# Designing a binder for a greasy, strand-edged site on a serine hydrolase

How do you hold on to a surface that is mostly greasy but also exposes the backbone of a strand? Oily side chains can cover the first feature, while the second calls for hydrogen bonds made by the binder's own backbone. A good binder has to do both at once, without burying a charge where nothing can balance it.

The target is a serine hydrolase family protein, one of a broad class of enzymes that use a serine to cleave chemical bonds. The sequence modelled here may be only one domain of it.

Target sequence: MQAPVIVLPGIGGSGIEHWQTHWEAQDPSMKRFAPASWDEPELEQWIVALDEAVAEAGAPPLLVAHSLACLLVAHWAERTAQKPRGAFLVSVPDADGEVFPPQAASFRDPPMHPLGFPALIVASTDDPYGTLDHATSCAIAWSAGLVVAGALGHINGASRLGHWPQGMALFSAFRSGAGG

The binder is a 65-residue minibinder, and its starting version is the first parent sequence.

Starting binder sequence: MVKVKVEVIVFYKGKLYELPVTIYVDDDDEVSFEARDGENDISLSKKNWPIQIDDEELKKLGLLN

In silico complex, binder last:
């Protein structure tokens, strides 16, 4: 029996062009969490939404996170009594970077220690929101795997990945290793 | 069979290694990894992330002095 999958978009939510949206359309077992606001993200509110989604999953879930949601997972991991099956972390943003959205300020200073569950970071070489060096620092600190997927921008709707077959294969490989 | 080529970053004994890896996912969702296509192919553990390596594997890949 496969673990439930919770989809965690970043700021603004993931629109119709986003690979996360394509994955949800193809797999009805994938469920998007529901934070109070996509455009005015507040860490405490997003943690509540994630806790609710994990509790509703009925079994330890796999988390499929993009961008700001990667920082959510790091903050949540330190504060939660719940343990996910693992976390697939796509395009970790640098919260100290010049382009980091100021409305996401509550997500700054993510914990930089092991997450306590299996994780894989998927990084793009030309991501304007986070360098490969930053992704590497996160991978070391969080005890996460790290793969470089290529020059895919922020790995979002503008990356025009559709179903993102590469990403689906990476997720399958991650899920197999996490037991799910 | 699905075949994906990526760079995997591995941290081992205080050093970073960039491994060109081919990931295979078969029809039963079984996953295998090969590093360094065509010269010194080694199978890596598919069950754990981060991917684990050892001194012998690094030597076969020409990455350990």

Structures and outcomes alike are computed, with every verdict on binding drawn from predicted complexes, not from an experiment.

On the target, the strand residues L146, V147 and V148 lie near helix residues Q166, A169, L170 and A173. In the starting model, the binder's first strand pairs with the target's backbone through E7 (to V148) and I9 (to L146). The binder's W49 reaches in from a loop, packing on the target's L120, V147 and F174, and its side chain hydrogen-bonds to the backbone of A173.

## E7->K + F11->K + K46->S + W49->Y

Compared with the parent sequence, does this four-mutation variant improve binding to the target? In the parent, E7 pairs with the target's V148, F11 packs on I140, and W49 fills the contacts described above. K46 has no steady contact.

No, predicted binding declines sharply. The model no longer settles on a convincing complex, so no new contacts can be read. One plausible factor is F11->K, which puts a charge where an aromatic ring met greasy I140, but the four changes can't be separated.

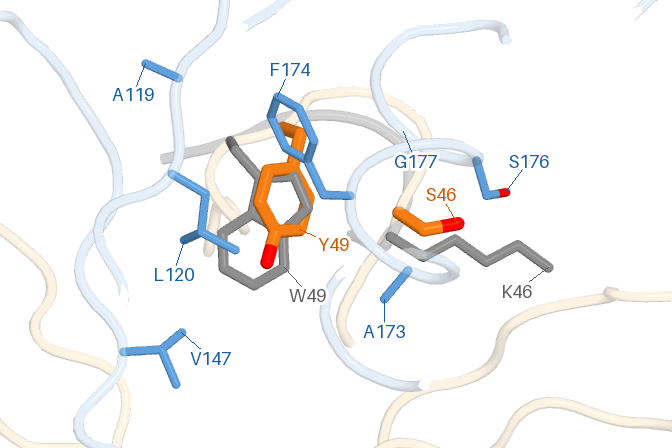
Close-up of W49->Y and K46->S, with the old side chains in gray, the new ones in orange and target residues including L120, V147, A173 and F174 in blue. These views use one predicted model apiece and draw its polar contacts as dashes; the discussion ignores those that don't recur across predictions.

## V2->K + E7->K + F33->E

Should this combination be avoided? The binder's V2 only grazes the target's A169, E7 pairs with V148 through its backbone, and F33, on the third strand, has no steady contact with the target.

Yes, predicted binding drops a long way, and again no reliable complex emerges. The parent's contacts don't explain the size of the loss, since two of the three positions hardly meet the target. The parent sequence stays as it was.

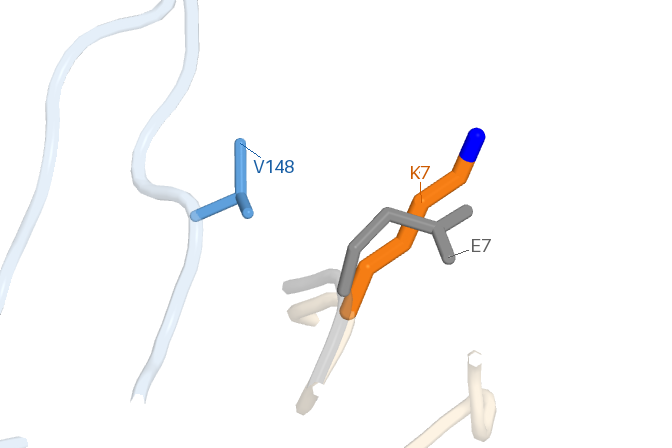
Close-up of E7->K beside the target's V148.

## V6->A

Is the V6->A variant predicted to bind the target more strongly? V6 sits on the first strand and packs on the target's V147 and L170. Alanine is a much smaller greasy residue.

No, it appears comparable. A6 still packs on V147 but gives up L170. The likely reading is that the contact with L170 adds little here. The mutation is not carried forward.

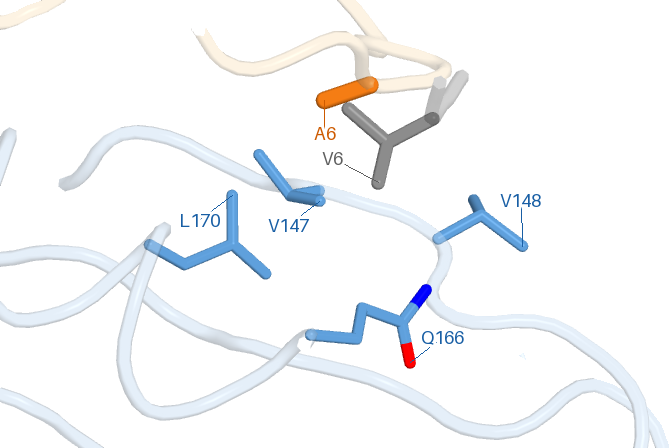
Close-up of V6->A, with the target's V147, V148, Q166 and L170.

## V2->Q + E7->R + L16->I + W49->V

Does this set improve binding, or is it a liability? V2 brushes A169, E7 pairs with V148, L16 on the second strand packs on T136, and W49 holds its greasy contacts and its hydrogen bond to A173.

It's a liability by a wide margin, according to the prediction, with no dependable pose to inspect. Valine can't form tryptophan's side-chain hydrogen bond and offers far less surface, which may contribute. The other three changes could matter too.

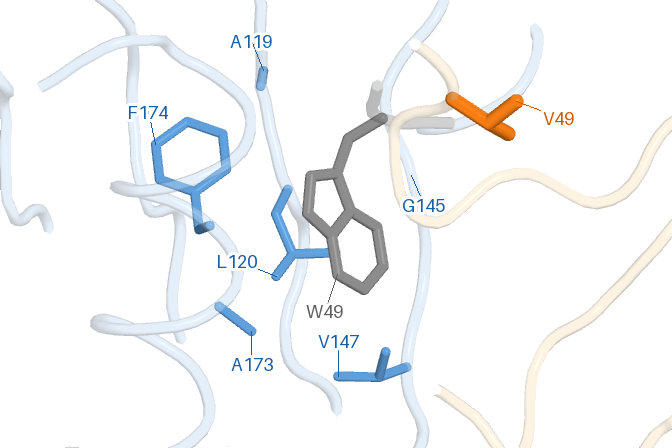
Close-up of W49->V, laid onto the earlier design's pose, with target residues including L120, V147, A173 and F174.

## V8->E + L16->M + K47->P

Set against the parent sequence, does this variant bind the target better? V8 makes light contact with the target's L146 and V147, L16 packs on T136, and K47, in a loop, just reaches G177.

No, binding is predicted to fall steeply, and the complex can't be modelled with confidence. Glutamate would bring a negative charge close to two greasy residues, a reasonable suspect, though not one this variant isolates.

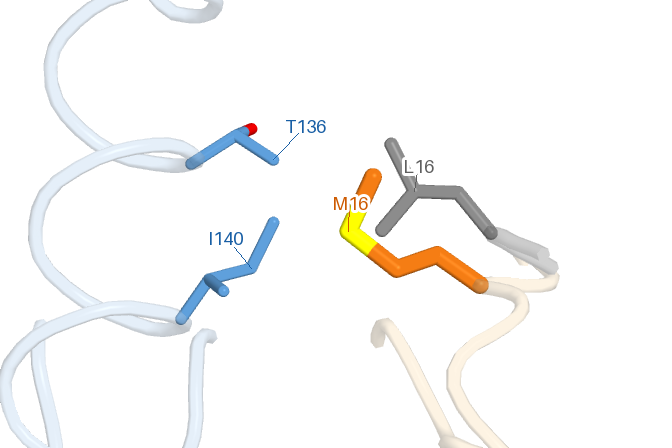
Close-up of L16->M, with the target's T136 and I140.

## E7->L + F11->W + K47->Y

Should these three mutations be avoided? E7 pairs with V148 and packs against it, F11 packs on I140, and K47 lightly touches G177.

Not necessarily; the predicted effect is neutral. All three new residues keep the target contacts of the old ones. At position 11, one aromatic ring has replaced another, which probably helps to preserve the contact with I140. The parent sequence is unchanged.

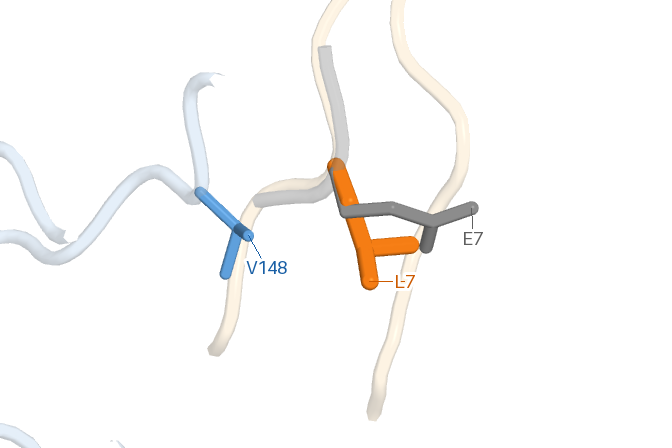
Close-up of E7->L next to the target's V148.

## E7->L + L16->I + K46->M + N48->S

Is this variant predicted to bind more strongly? The parent's E7 pairs with V148, L16 packs on T136, N48 touches G177 lightly, and K46 has no steady partner.

No, it appears about equal. L7 keeps the backbone pairing, I16 has a weaker hold on T136, and M46 now grazes G177, as S48 still does. Elsewhere, K5 gains a backbone hydrogen bond to Q166, V6 packs on Q166, and F11 reaches T136. These small gains and losses may simply offset one another.

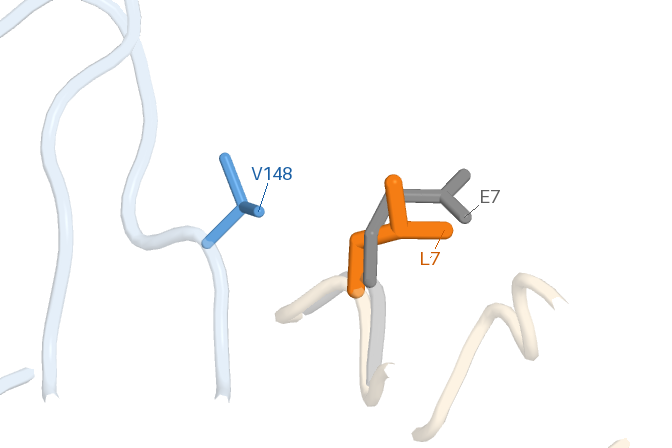
Close-up of E7->L and the target's V148 in the variant that also carries L16->I, K46->M and N48->S.

## V8->A

Does V8->A improve binding, or is it a liability? This is a single change on the first strand, at a residue that makes only light contact with the target's L146 and V147.

It's predicted to be a serious liability, and the model loses its confident complex. Alanine has less greasy bulk than valine, which may matter, but such light contact hardly accounts for so large a drop.

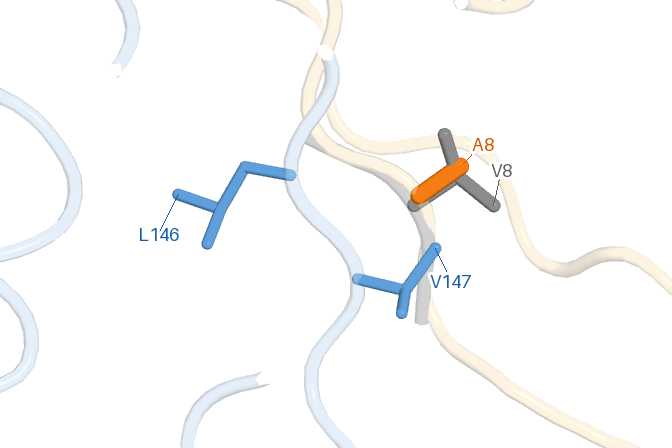
Close-up of V8->A, with the target's L146 and V147.

## E7->K

Taken alone, does E7->K improve on the parent sequence? E7 pairs with V148 through its backbone and packs on the same residue. The mutation swaps a negative side chain for a positive one.

Yes, binding is predicted to improve, and plainly so. K7 keeps both the pairing and the packing, so the listed contacts don't explain the gain. The reversed charge may be involved, but that is only an inference. E7->K joins the parent sequence.

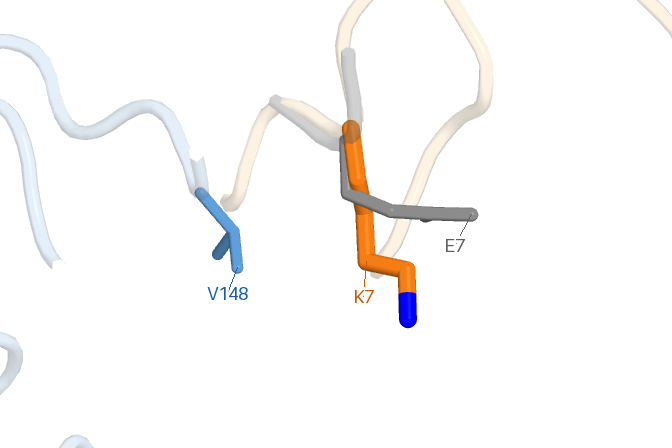
Close-up of E7->K as a single mutation, with the target's V148.

## V6->A + F33->I + K60->L

Should this trio be avoided, now that K7 is in place? V6 packs on V147 and L170, while neither F33 nor K60, on the binder's helix, has a steady target contact.

No, it is predicted to boost binding, again by a plain margin. I33 now packs on the target's A173, and A6 lightly touches V147, V148, Q166 and L170. K5 gains a backbone hydrogen bond to Q166, V4 packs on Q166, and I23 packs on A169. In exchange, V2 loses A169, V4 loses L170 and I9 loses L132. The new greasy contact from I33 may help, but no single mutation can take the credit. All three are carried forward.

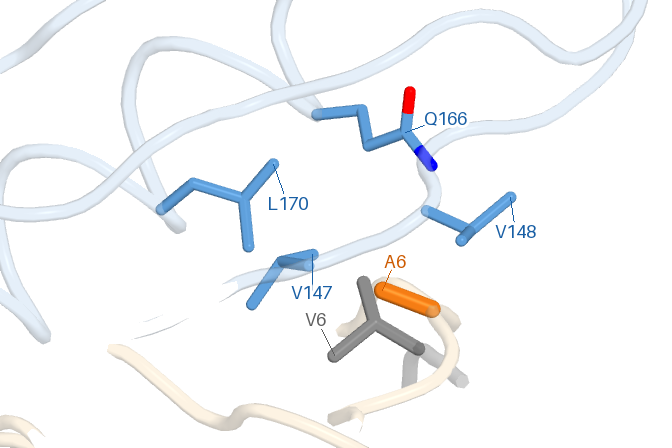
Close-up of V6->A, with the target's V147, V148, Q166 and L170, in the variant that also carries F33->I and K60->L.

## V10->A + D37->Y + S43->D + Q52->R

Is this variant predicted to bind the target more strongly? None of the four parent residues has a steady contact with the target.

Yes, it appears to bind more strongly, a plain gain in the prediction. Yet none of the new residues meets the target either. W49 picks up packing on G145 but loses its packing on A173, and L16 no longer packs on T136. The contacts don't explain the result. All four mutations enter the parent sequence.

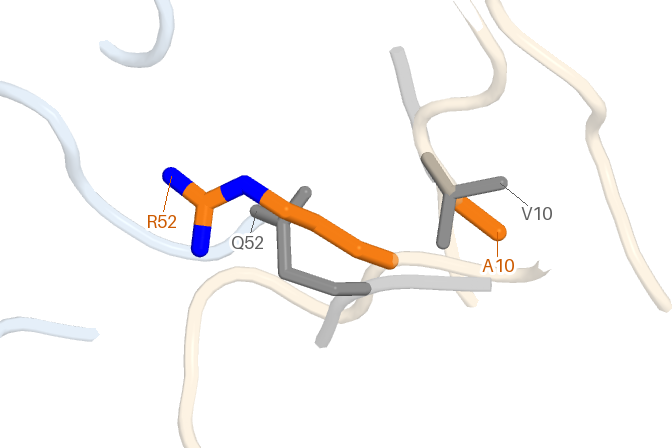
Close-up of V10->A and Q52->R, with no target residue near enough to be drawn.

## A6->E + K7->A + F11->W + I33->R

Does this group improve binding, or is it a liability? In the current parent, A6 lightly touches V147, V148, Q166 and L170, K7 pairs with V148, F11 packs on I140, and I33 packs on A173.

It's a marked liability in the prediction, even though a complex can be read. E6 packs on V147, Q166 and L170 and hydrogen-bonds to Q166. A7 keeps the pairing, W11 adds A139, and R33 still packs on A173. Meanwhile V4 loses Q166, K5 loses its hydrogen bond there, and I23 loses L170. Placing charge beside greasy V147 and L170 may be costly, though the mutations came together.

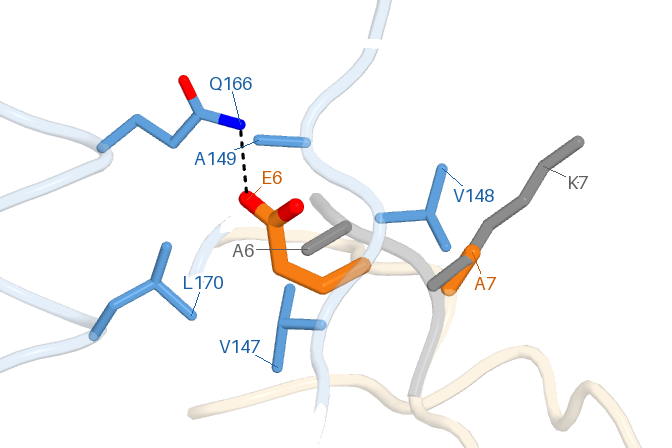
Close-up of A6->E and K7->A, with the target's V147, V148, A149, Q166 and L170.

## A6->Y

Does changing only A6 to tyrosine give better binding than the parent sequence? The small A6 makes light contact with V147, V148, Q166 and L170.

No, predicted binding declines greatly. Y6 makes more contacts of its own, packing on V147, A149, Q166 and L170 and hydrogen-bonding to the backbone of Q166 and G167. But K5 loses its backbone hydrogen bond to Q166, and W49 loses its packing on G145 and G177. The large side chain probably disturbs neighbors that the small one accommodated.

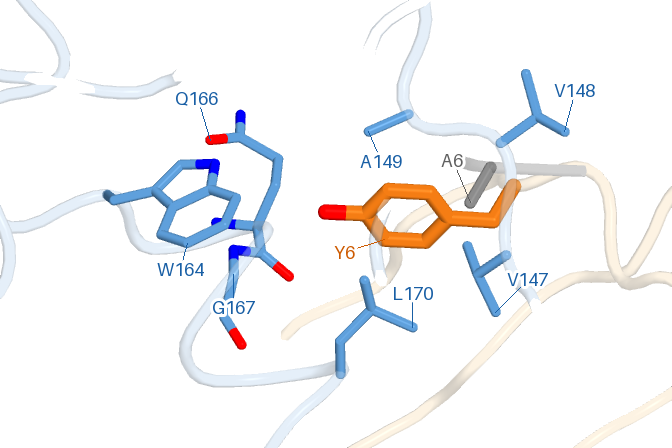
Close-up of A6->Y, with target residues including V147, A149, Q166, G167 and L170.

## V2->I + V4->I + I9->F + F11->W

Should this set of greasy-for-greasy swaps be avoided? V2 brushes A169, V4 packs on Q166 and A169, I9 pairs with L146 and packs on L146 and V148, and F11 packs on I140.

Yes, binding is expected to drop heavily. I4 and W11 keep their contacts and F9 keeps its pairing, but F9 no longer packs on V148, I2 loses A169, and W49 loses G145. The bulkier ring at position 9 may fit less well, though the set doesn't isolate it.

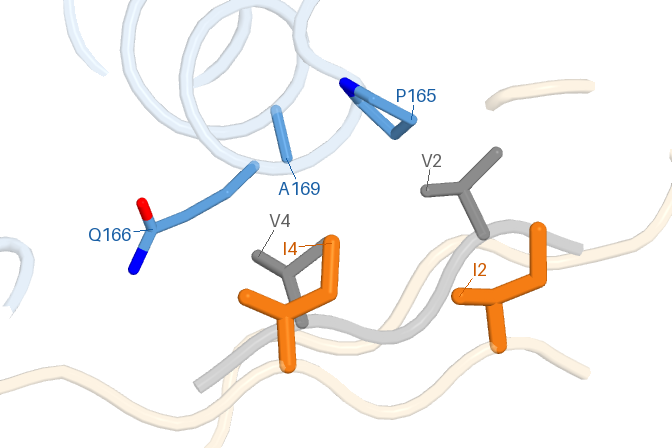
Close-up of V4->I and V2->I, with the target's P165, Q166 and A169.

## K7->M + L16->F + W49->K

Is this variant predicted to be the stronger binder? K7 pairs with V148, and L16 lightly touches T136 and I140. W49 packs on L120, G145, V147, F174 and G177, with its side chain hydrogen-bonded to the backbone of A173.

No, it appears far weaker, and no trustworthy pose is left to examine. Lysine would replace a broad aromatic surface with a flexible, charged chain among largely greasy neighbors. That is a likely contributor, not an isolated cause.

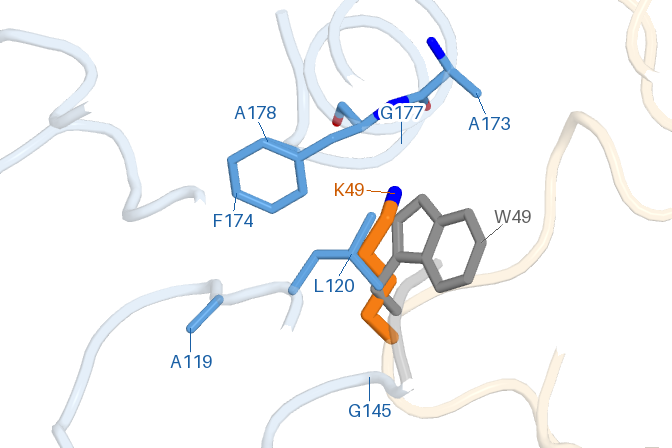
Close-up of W49->K, laid onto the earlier design's pose, with target residues including L120, G145, A173, F174 and G177.

## I9->P

Does I9->P improve binding, or is it a liability? I9 lies on the first strand, pairing with the backbone of the target's L146 and packing on L146 and V148.

It's a severe liability in the prediction, and the confident complex disappears. Proline lacks the backbone N–H that other residues can offer to a strand partner, so the pairing is probably disrupted.

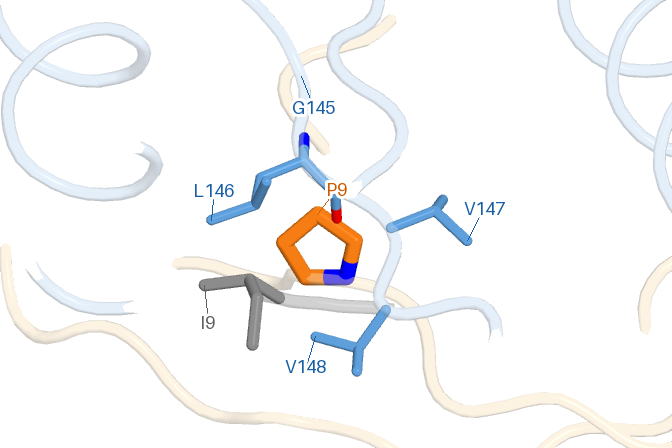
Close-up of I9->P, laid onto the earlier design's pose, with the target's G145, L146, V147 and V148.

## V8->L + E18->F + N48->Y + P50->N

Measured against the parent sequence, does this variant gain binding? V8 lightly touches L146 and V147, E18 grazes L132 and V148, N48 grazes G177, and P50 packs on S143 and A144.

No, predicted binding declines by a large margin, without a confident complex. Every replacement except P50->N is larger than the original, so crowding is possible, but the contacts can't show which change does the damage.

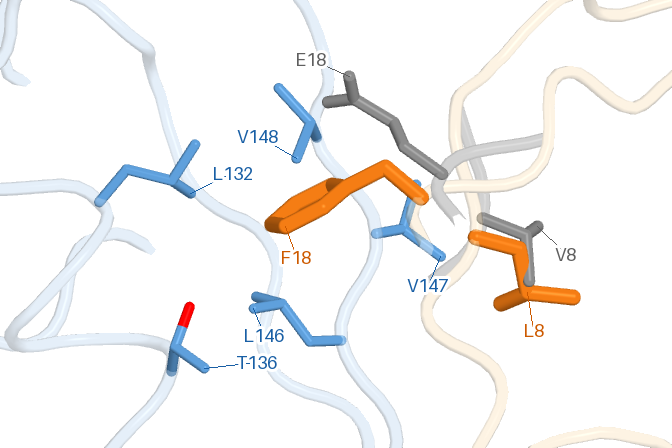
Close-up of E18->F and V8->L, with the target's L132, T136, L146, V147 and V148.

## The best design

The best predicted design is the parent sequence that came out of the V10->A + D37->Y + S43->D + Q52->R variant. It also carries E7->K, V6->A, F33->I and K60->L, and is predicted to bind far better than the starting design.

Final binder sequence: MVKVKAKVIAFYKGKLYELPVTIYVDDDDEVSIEARYGENDIDLSKKNWPIRIDDEELKLLGLLN

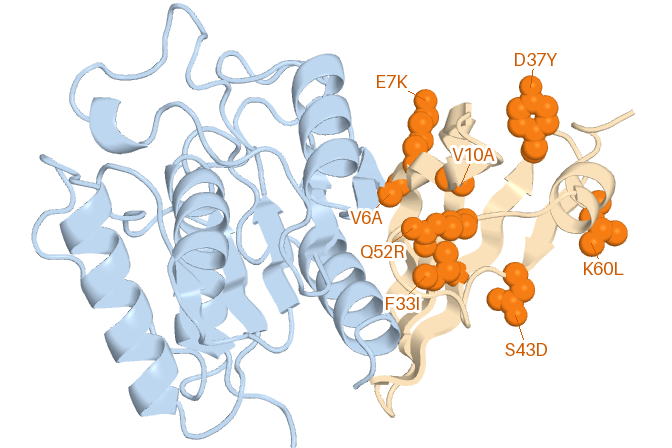
The whole final complex, with the target in pale blue, the binder in pale orange and the side chains that differ from the start as orange spheres.

## What this target wants from a binder

The predictions favor a first strand that pairs cleanly with the target's L146 and V148. Position 9 favors isoleucine: proline alone is heavily penalized, and phenylalanine appears only in a losing group. Position 7 tolerates several side chains without losing its pairing, and lysine is the one with a clear gain of its own. Position 8 favors valine, since alanine alone fares badly and glutamate and leucine both fall in losing groups.

Position 6, near V147, Q166 and L170, favors a small greasy residue. Alanine is neutral by itself in the starting design and part of a later gain, while tyrosine alone is strongly disfavored despite its extra contacts. More contacts at one position don't guarantee a better complex.

Around that strand, W49 looks worth keeping for its broad packing and its hydrogen bond to A173. Tyrosine, valine and lysine all lose there, though always alongside other changes. Position 11 suits an aromatic ring against I140, and position 33 a greasy isoleucine against A173, with the same caution about grouped mutations.

What to avoid, on these predictions, is proline in the pairing strand, bulk at position 6 and, more tentatively, charge facing the greasy patches. Positions away from the interface deserve attention too, because one clear gain came from four residues that never touch the target.